A phenylalanine sits on a loop near the start of the target chain, and the starting nanobody surrounds it with aromatic side chains from its framework. Beyond it, the target's helices offer a long stretch of leucine, isoleucine and valine, edged with charged residues. The target is a helix-turn-helix domain protein from Pelotomaculum, and the binder is a 122-residue nanobody (VHH).

Target sequence: MKLFTIDDVSELISRIQADEAISLKLYTVGEVAKILKLNRITVYNYIKMKKLKATKIGRAYRIIETDLLDFVQEDIQKAANKKAYN

Starting nanobody: QVQLQESGGGSVQAGGSLTLSCAASGYTDNIWYMGWFRQAPGKENEGVAAIFVLLGRTTYADSVKGRFTISRDNAKDTVYLRMNSLKPEDTAIYYCASIVYDFDSGDVEYYWGQGTQVTVSS

A model of the two together, with the target as the first chain:
């Protein structure tokens, strides 16, 4: 069976980001934690390290949906690139 | 650790419709992405459609936009590819694929099914 390349996967992933409609939907840290299947402390650490873009509105962080998509897609893409060189 | 099973392939006349299914089993909790690729004899692999699982965002190859729809059953680890207005050039083996990603280790894994044949005759 012929294997699909990492470049094929990368192309398809990039199209998800390019095809999405403009979205201003906001998520809380708790909602992001549920979506990513991480604990809240881990999500907060990603925000503090500037890996996940967030804005503080009042007493809480808010994460724009497109920034959440970018975060996940960037991490997967980095892992895919590393796998390709091995 | 993930198994993918395609079904729903077959032969149809041009203009017809088919729906492909892909059921995932095993360690499915870390599936971030499911999609469909196809390969016709003598041609390069082509990404057809994909869904970002938890947010439901989708994308399509330009060649299938408006004709194909990818969807997911949230209660089952199953994605569907509804194919309408089929053309002879849609003839290919269709493979379901998934991306598994672990935030802790940074490991990414790709899984493919065995493929299902779609044949569209004029």
């Amino acid at each position: 069976m012929k294997l699909f390349t990492i470049d094929d996967v990368s192309e398809l992933i990039s199209r998800i980001q390019a095809d999405e409609a403009i979205s201003l939907k906001l998520y809380t840290v708790g909602e992001v934690a549920k979506i990513l299947k991480l604990n809240r402390i881990t999500v907060y650490n990603y925000i503090k390290m500037k890996k996940l873009k967030a804005t503080k509105i009042g007493r809480a962080y808010r994460i724009i949906e497109t920034d959440l998509l970018d975060f996940v897609q960037e991490d997967i893409q980095k892992a895919a690139n590393k796998k390709a060189y091995n | 650790q993930v198994q993918l099973q395609e079904s729903g392939g077959g032969s149809v006349q041009a203009g017809g419709s088919l729906t492909l299914s892909c059921a995932a089993s095993g360690y499915t909790d870390n599936i971030w992405y499911m999609g469909w690729f196809r390969q016709a004899p003598g041609k390069e692999n082509e990404g057809v459609a994909a869904i970002f699982v938890l947010l439901g965002r989708t994308t399509y190859a330009d060649s299938v936009k408006g004709r194909f729809t990818i969807s997911r059953d949230n209660a089952k680890d199953t994605v569907y590819l509804r194919m309408n207005s089929l053309k002879p050039e849609d003839t290919a083996i269709y493979y379901c694929a998934s991306i598994v990603y672990d935030f802790d280790s940074g490991d990414v894994e790709y899984y493919w099914g065995q493929g299902t044949q779609v044949t569209v005759s004029s």

All structures and binding effects here are model predictions, so experiments might tell a different story. Residues are numbered sequentially along each chain, not by an antibody scheme.

That phenylalanine is the target's F4, initially met by the nanobody's F37, N45, Y95 and W112. Among the binding loops, CDR1 reaches target L36 and K37, CDR2 covers target I35 and L69, and CDR3 follows the target helix from F71 to K83. In each round, a script makes one or more changes to the baseline, meaning the best nanobody so far.

Round 1 tries W32F+D104R+Y110W. In CDR1, W32 rests against target L36 and I76. In CDR3, D104 has no steady partner, and Y110 lies on target I6 and V9. This variant is predicted to be a stronger binder than the starting design, and it becomes the baseline, with all three changes carried forward.

F32 now meets target V72 and I76, R104 still has no steady partner, and W110 adds target K83 to the old contacts. Elsewhere, the nanobody's V108 gains a backbone hydrogen bond to K83, while its D62 loses a salt bridge with target R15. Tryptophan's broader ring may help by reaching a second helix, but the credit belongs to the set.

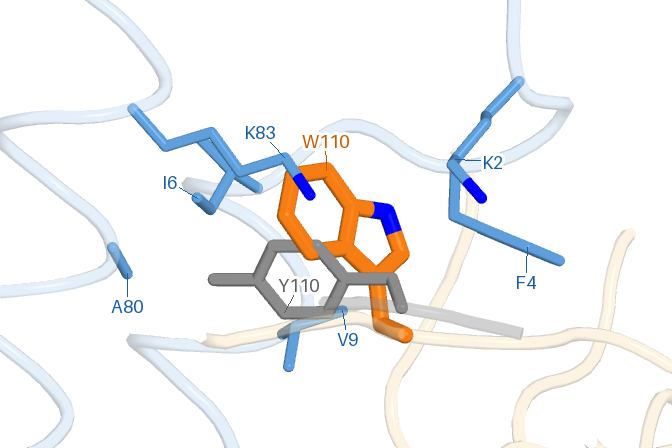
Y110W beside target F4, I6, V9 and K83, with the old side chain gray, the new one orange and target residues blue. Throughout, dashed lines are the polar contacts of just the one model drawn; some don't hold up in repeat predictions, and the text doesn't count them.

Round 2 is Y101F. This CDR3 tyrosine lies along target D75, I76 and A79 and hydrogen bonds to D75. The modeled complex suggests that the change loosens binding, so Y101 stays. Phenylalanine touches the same residues but has no hydroxyl to offer the aspartate, which makes the missing hydrogen bond the likely cost.

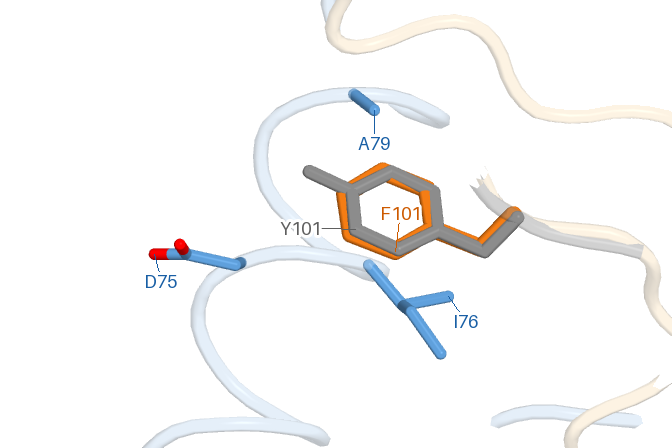
Y101F with target D75, I76 and A79.

Round 3 makes F52L in CDR2, where the ring sits against target L69 and V72. With this change, recognition of the target is expected to deteriorate. Leucine only grazes target I16 and L69, although the nanobody's Y95 picks up target M1. Being hydrophobic seems insufficient here: the patch probably needs the reach and flat face of a ring.

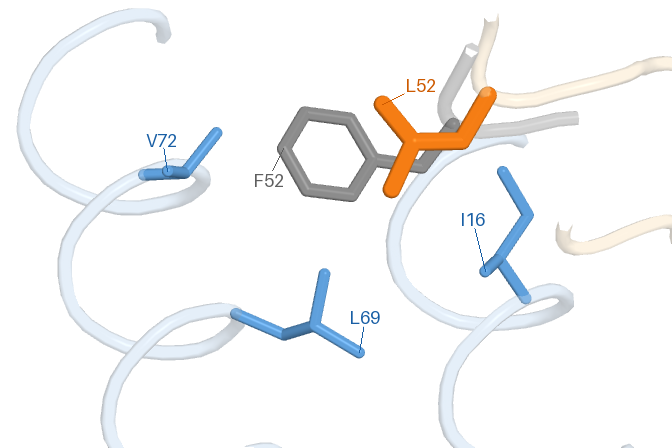
F52L near target I16, L69 and V72.

Round 4 tests D29Q in CDR1, where the backbone hydrogen bonds to target K37. The variant's predicted affinity stays about level with the baseline, and the change is not kept. Glutamine makes the same bond, as one might expect of a contact that uses the main chain. A new hydrogen bond from the nanobody's W110 to the backbone of target F4 brings no clear benefit.

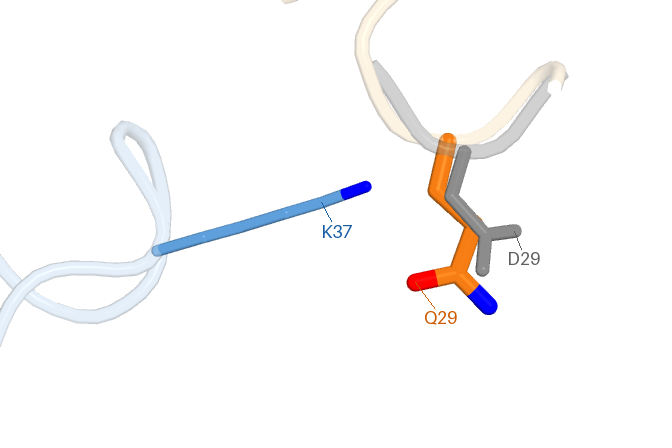
D29Q next to target K37.

Round 5 combines D29N+F32I+V108S. D29 has its backbone bond to target K37, and F32 touches target V72 and I76. V108, in CDR3, covers target A79 and A80 while its backbone bonds to target K83. The thing to know about this set is that it weakens the modeled interaction.

Both backbone bonds survive, but I32 keeps only target I76, and S108 leaves the alanines. A small polar serine is a poor partner for their methyl groups, so lost hydrophobic contact at either position could be responsible.

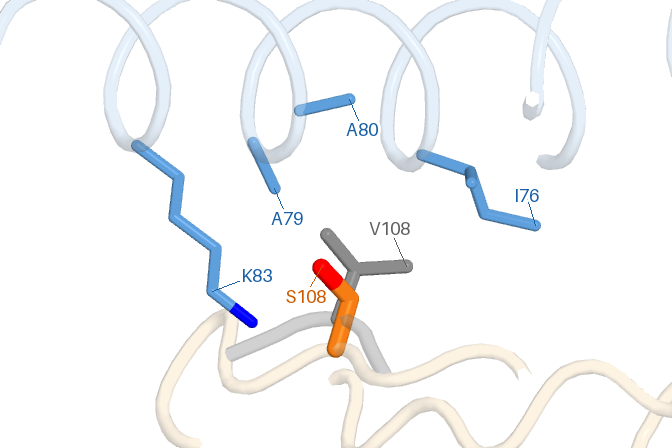
V108S alongside target I76, A79, A80 and K83.

Round 6 brings N30Y+A50Y+G106I, one change in each binding loop. N30 brushes target K37, A50 touches target L12, and G106 just reaches target A79. The nanobody carrying them is predicted to underperform the baseline.

Each larger side chain makes more contact: Y30 with target K37, Y50 with target L12 and I16, and I106 with target A79. Meanwhile, the nanobody's Y33 loses target I13. Crowding is possible, but the contacts do not really explain the result.

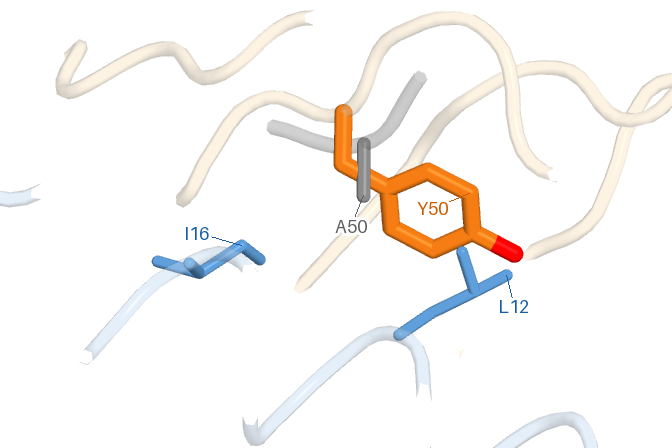
A50Y with target L12 and I16.

Round 7 tries Y101H, returning to the tyrosine that bonds to target D75 and spans D75, I76 and A79. This variant is computed to be a weaker binder than the baseline. Histidine preserves the hydrogen bond but loses target A79, and the nanobody's F32 trades target I76 for L36. Together with round 2, this suggests that tyrosine supplies both a polar tip and a ring large enough to cover the helix.

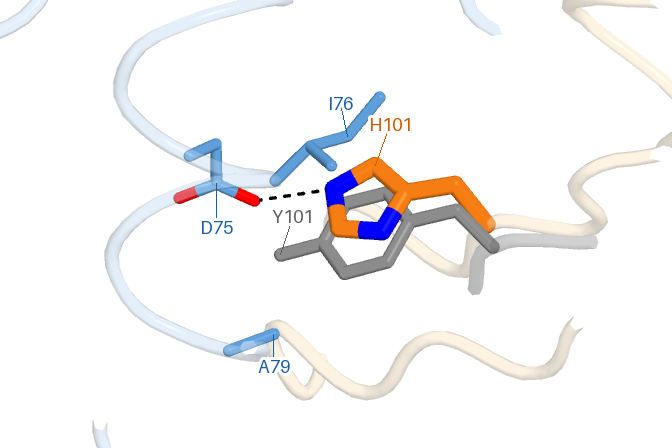
Y101H against target D75, I76 and A79.

Round 8 is T59H. This CDR2 threonine nestles against target R15 and I16 and hydrogen bonds to the R15 backbone. The modeling suggests that the change greatly loosens binding. No reliable bound arrangement emerges, so there are no new contacts to read. A histidine ring may simply be too bulky where a short side chain approaches the target's main chain.

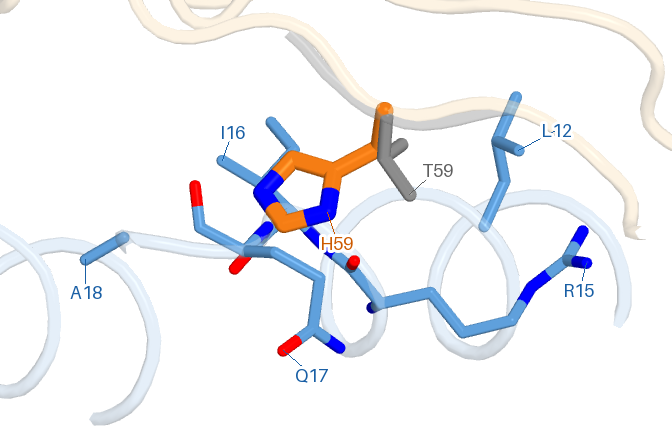
T59H, with the variant laid onto the baseline's pose, near target L12, R15 and I16.

Round 9 makes Y33R in CDR1, replacing a tyrosine that touches target I13, I16 and I76. Should this change be made, recognition is predicted to deteriorate sharply. The nanobody can no longer be placed on the target with confidence. A plausible reason is that isoleucines offer nothing to compensate for burying arginine's charge.

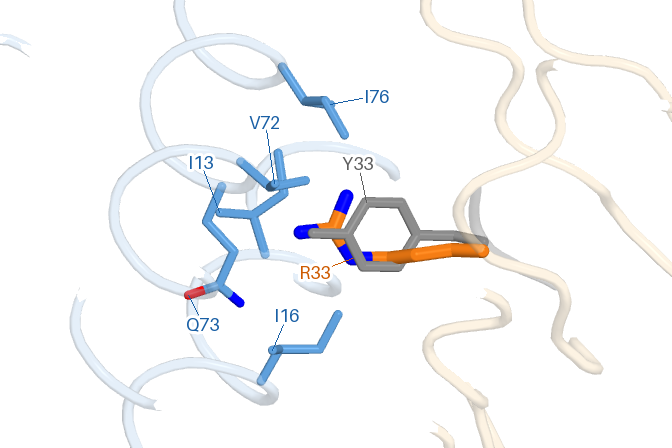
Y33R among target I13, I16, V72 and I76.

Round 10 alters CDR3 with Y101F+F103G+V108I. Y101 bonds to target D75, V108 covers target A79 and A80, and F103 sits among target L36, L38, F71, V72 and D75. The variant's computed affinity sinks far below the baseline, and its binding geometry is uncertain. Removing the F103 ring would leave a hydrophobic pocket empty, but Y101F is already unfavorable alone, so the loss cannot be pinned on one change.

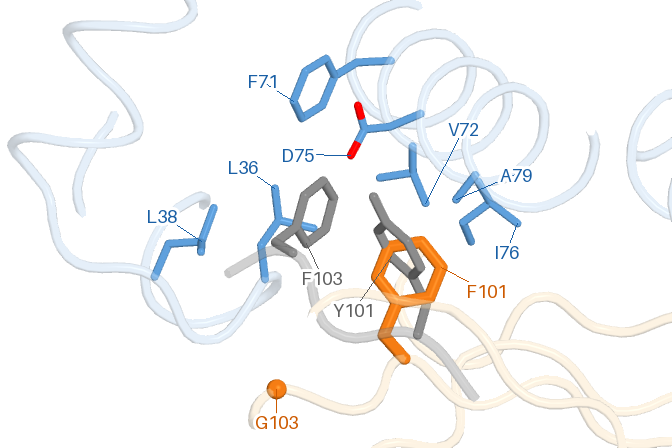
F103G and Y101F, with the variant laid onto the baseline's pose, near target L36, L38, F71 and D75.

Round 11 tests L55Y+T59I+G106T. In CDR2, L55 contacts target Y27, I35, E65 and L69, and T59 bonds to the backbone of target R15. G106 skims target A79. Together, these changes weaken the predicted interaction.

Y55 retains only target I35, I59 meets target L12 and I16 without the hydrogen bond, and T106 still hardly reaches A79. The nanobody's Y33 and F52 also lose target I76 and V72, respectively. A poorer fit at 55 and the missing hydroxyl at 59 may both contribute.

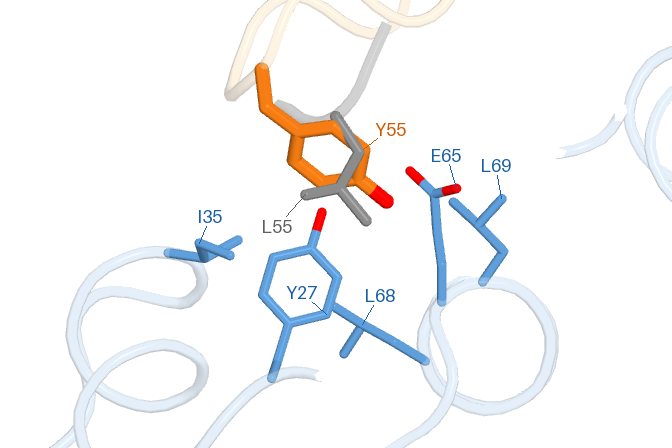
L55Y with target Y27, I35, E65 and L69.

Round 12 is L54P, at a CDR2 leucine that leans on target I35. The nanobody carrying it is predicted to outperform the baseline by a wide margin. It becomes the new baseline, adding P54 to the changes from round 1.

Proline touches the same I35, and the differences appear in CDR1. Y33 gains target L12 and V72, F32 moves from target V72 and I76 to L36, and D29 gives up its bond to target K37. Because proline restricts the backbone, it may hold CDR2 in a shape that lets the neighboring loop settle better, though that is an inference.

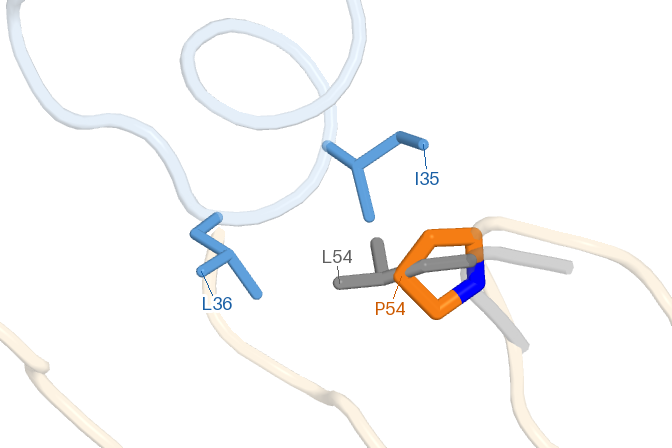
L54P beside target I35 and L36.

Round 13 tries F103Y. In the current baseline, F103 is surrounded by target L36, L38, F71, V72, D75 and I76, and its backbone bonds to target Y46. The variant is predicted to be a much weaker binder. Tyrosine keeps most of those neighbors but loses I76 and the Y46 bond, and the nanobody's Y33 loses target L12. The mostly hydrophobic pocket probably accommodates a hydroxyl poorly, forcing the loop to shift.

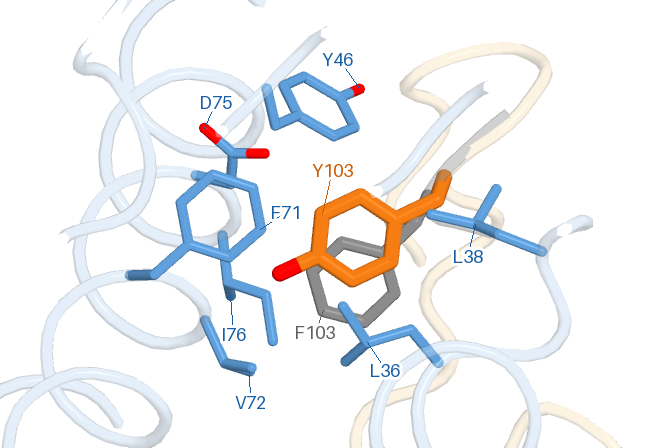
F103Y among target L36, L38, Y46, F71, V72 and I76.

Round 14 combines A50M+Y101W+V108Q. A50 lightly touches target L12 and I16, Y101 lies along target D75, I76 and A79, and V108 covers target A79, A80 and K83. Modeling suggests that the set loosens binding severely, and it yields no trustworthy placement of the nanobody. All three side chains grow, so crowding is plausible, but their effects cannot be separated.

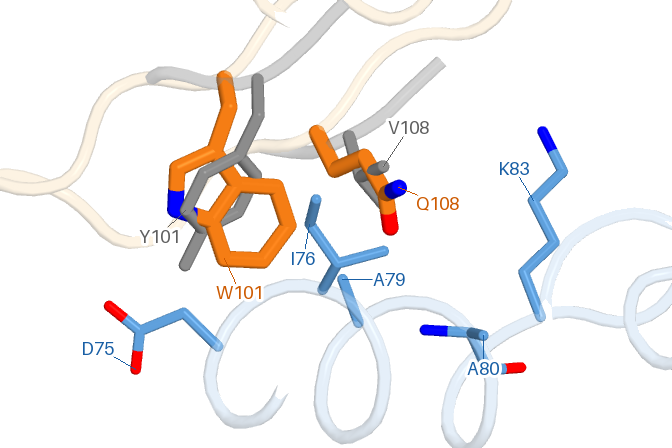
V108Q and Y101W along target D75, I76, A79, A80 and K83.

Round 15 makes L55P, at the leucine that now contacts target Y27, I35 and E65. With this change, recognition is expected to deteriorate badly, and the model finds no convincing complex. Proline would remove the leucine's reach and constrain the backbone right after P54, perhaps distorting the loop. What suits one position need not suit its neighbor.

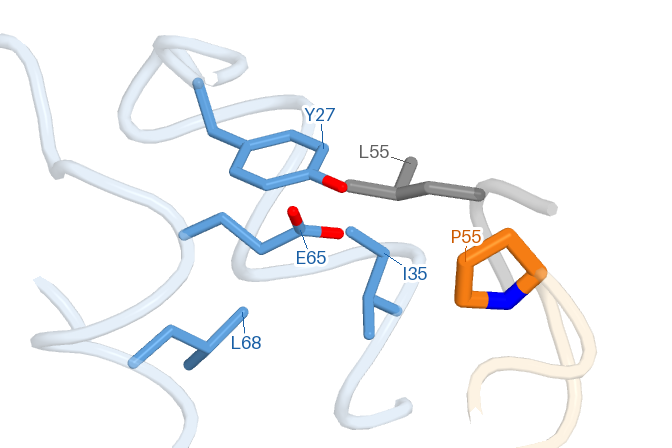
L55P near target Y27, I35, E65 and L68.

Round 16 brings A97S+S98N+R104L to CDR3. A97 rests on target F4, S98 grazes it, and R104 now lies against target L38. The variant's predicted affinity falls far below the baseline.

S97 and N98 both lose F4, with S97 only brushing target V9, while L104 keeps L38. The framework's N45 also loses a hydrogen bond to target D8. More polar side chains may disturb the fit around F4, although no single change is isolated.

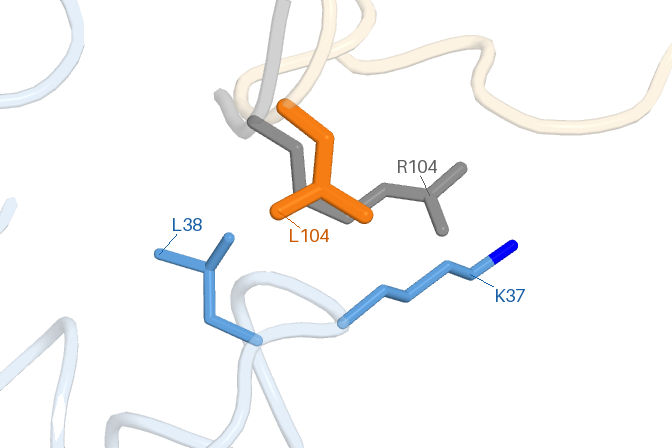
R104L next to target K37 and L38.

Round 17 tests Y33L+L55I+R57Y. Y33 spans target L12, I13, I16, V72 and I76, and L55 meets target Y27, I35 and E65. R57, in CDR2, touches target E20 and forms a salt bridge with target E65. The computed effect is a much weaker interaction.

I55 keeps the same partners, but L33 reaches only target I13 and I16. Y57 contacts target D19 and L69, with a hydrogen bond to D19 in place of the salt bridge. The likely costs are the ring that linked two target helices and the positive charge beside an acidic patch.

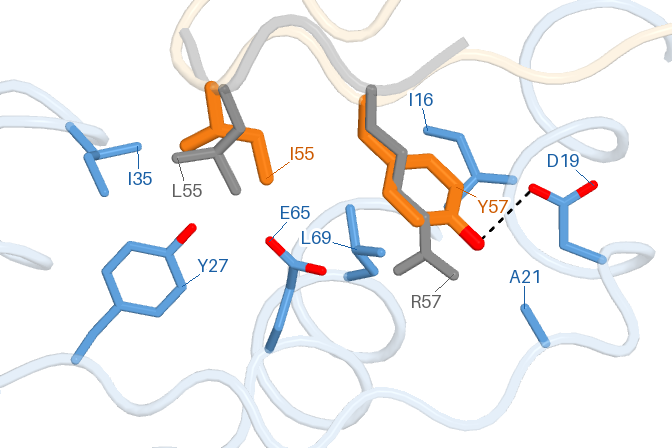
R57Y and L55I with target D19, Y27, I35, E65 and L69.

Round 18 is I99V, at a CDR3 isoleucine seated on target V9 and L12. The nanobody carrying it underperforms the baseline in the prediction. Valine, one carbon smaller, makes only glancing contact with target V9 and I76, and the nanobody's F37 and G47 lose their hold on target E11. Isoleucine's extra length seems to be needed to fill this space.

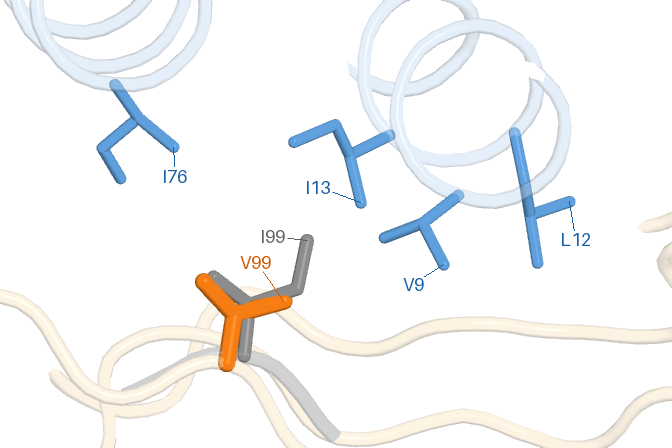
I99V near target V9, L12, I13 and I76.

Round 19 tries A97V, at the alanine touching target F4. The variant is predicted to be about the same as the baseline in binding, so A97 stays. Valine keeps the F4 contact, while the nanobody's I99 loses target V9 and its V108 loses the backbone bond to target K83. There appears to be room for a slightly larger nonpolar group, but no reward for it.

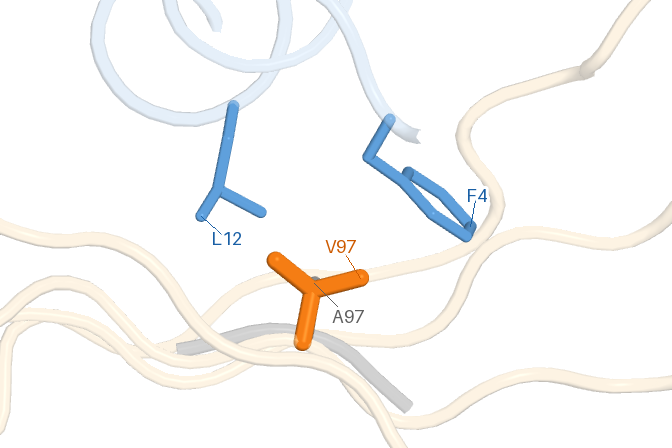
A97V with target F4 and L12.

The best design overall comes from round 12 and carries W32F+L54P+D104R+Y110W. It is predicted to bind far better than the starting nanobody, and its interface is modeled with confidence.

Final nanobody: QVQLQESGGGSVQAGGSLTLSCAASGYTDNIFYMGWFRQAPGKENEGVAAIFVPLGRTTYADSVKGRFTISRDNAKDTVYLRMNSLKPEDTAIYYCASIVYDFRSGDVEWYWGQGTQVTVSS

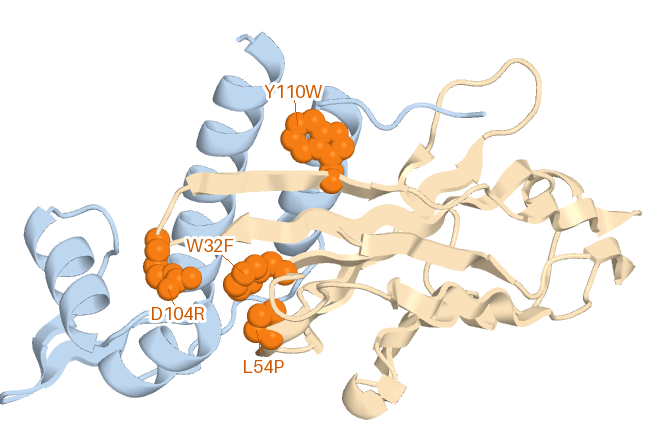
The whole final complex, with the target pale blue, the nanobody pale orange and the side chains that differ from the start as orange spheres.

Against this target, the predictions favor closely fitted hydrophobic side chains at the center of the interface. On the nanobody, that means Y33 bridging the helices that carry target I16 and I76, F52 over target L69 and V72, I99 against target V9 and L12, and F103 in the pocket by target L36 and F71. The favored design also encloses target F4 with F37, W110, W112 and a small nonpolar residue at 97, though W110 is supported only as part of a set with F32 and R104. In CDR2, the preference is proline at 54 followed by leucine at 55.

Around that core, the predictions favor specific polar partners: tyrosine at 101 for target D75 and threonine at 59 for the backbone of target R15. Arginine at 57 facing target E65 and valine at 108 over target A79 and A80 also look worth keeping, although both are changed only in combinations. The things to avoid are a charge at 33, a hydroxyl at 103, smaller side chains at 52 or 99, histidine at 59 and proline at 55. Extra bulk is no shortcut either, since a variant can touch more of this target and still be predicted to bind less well.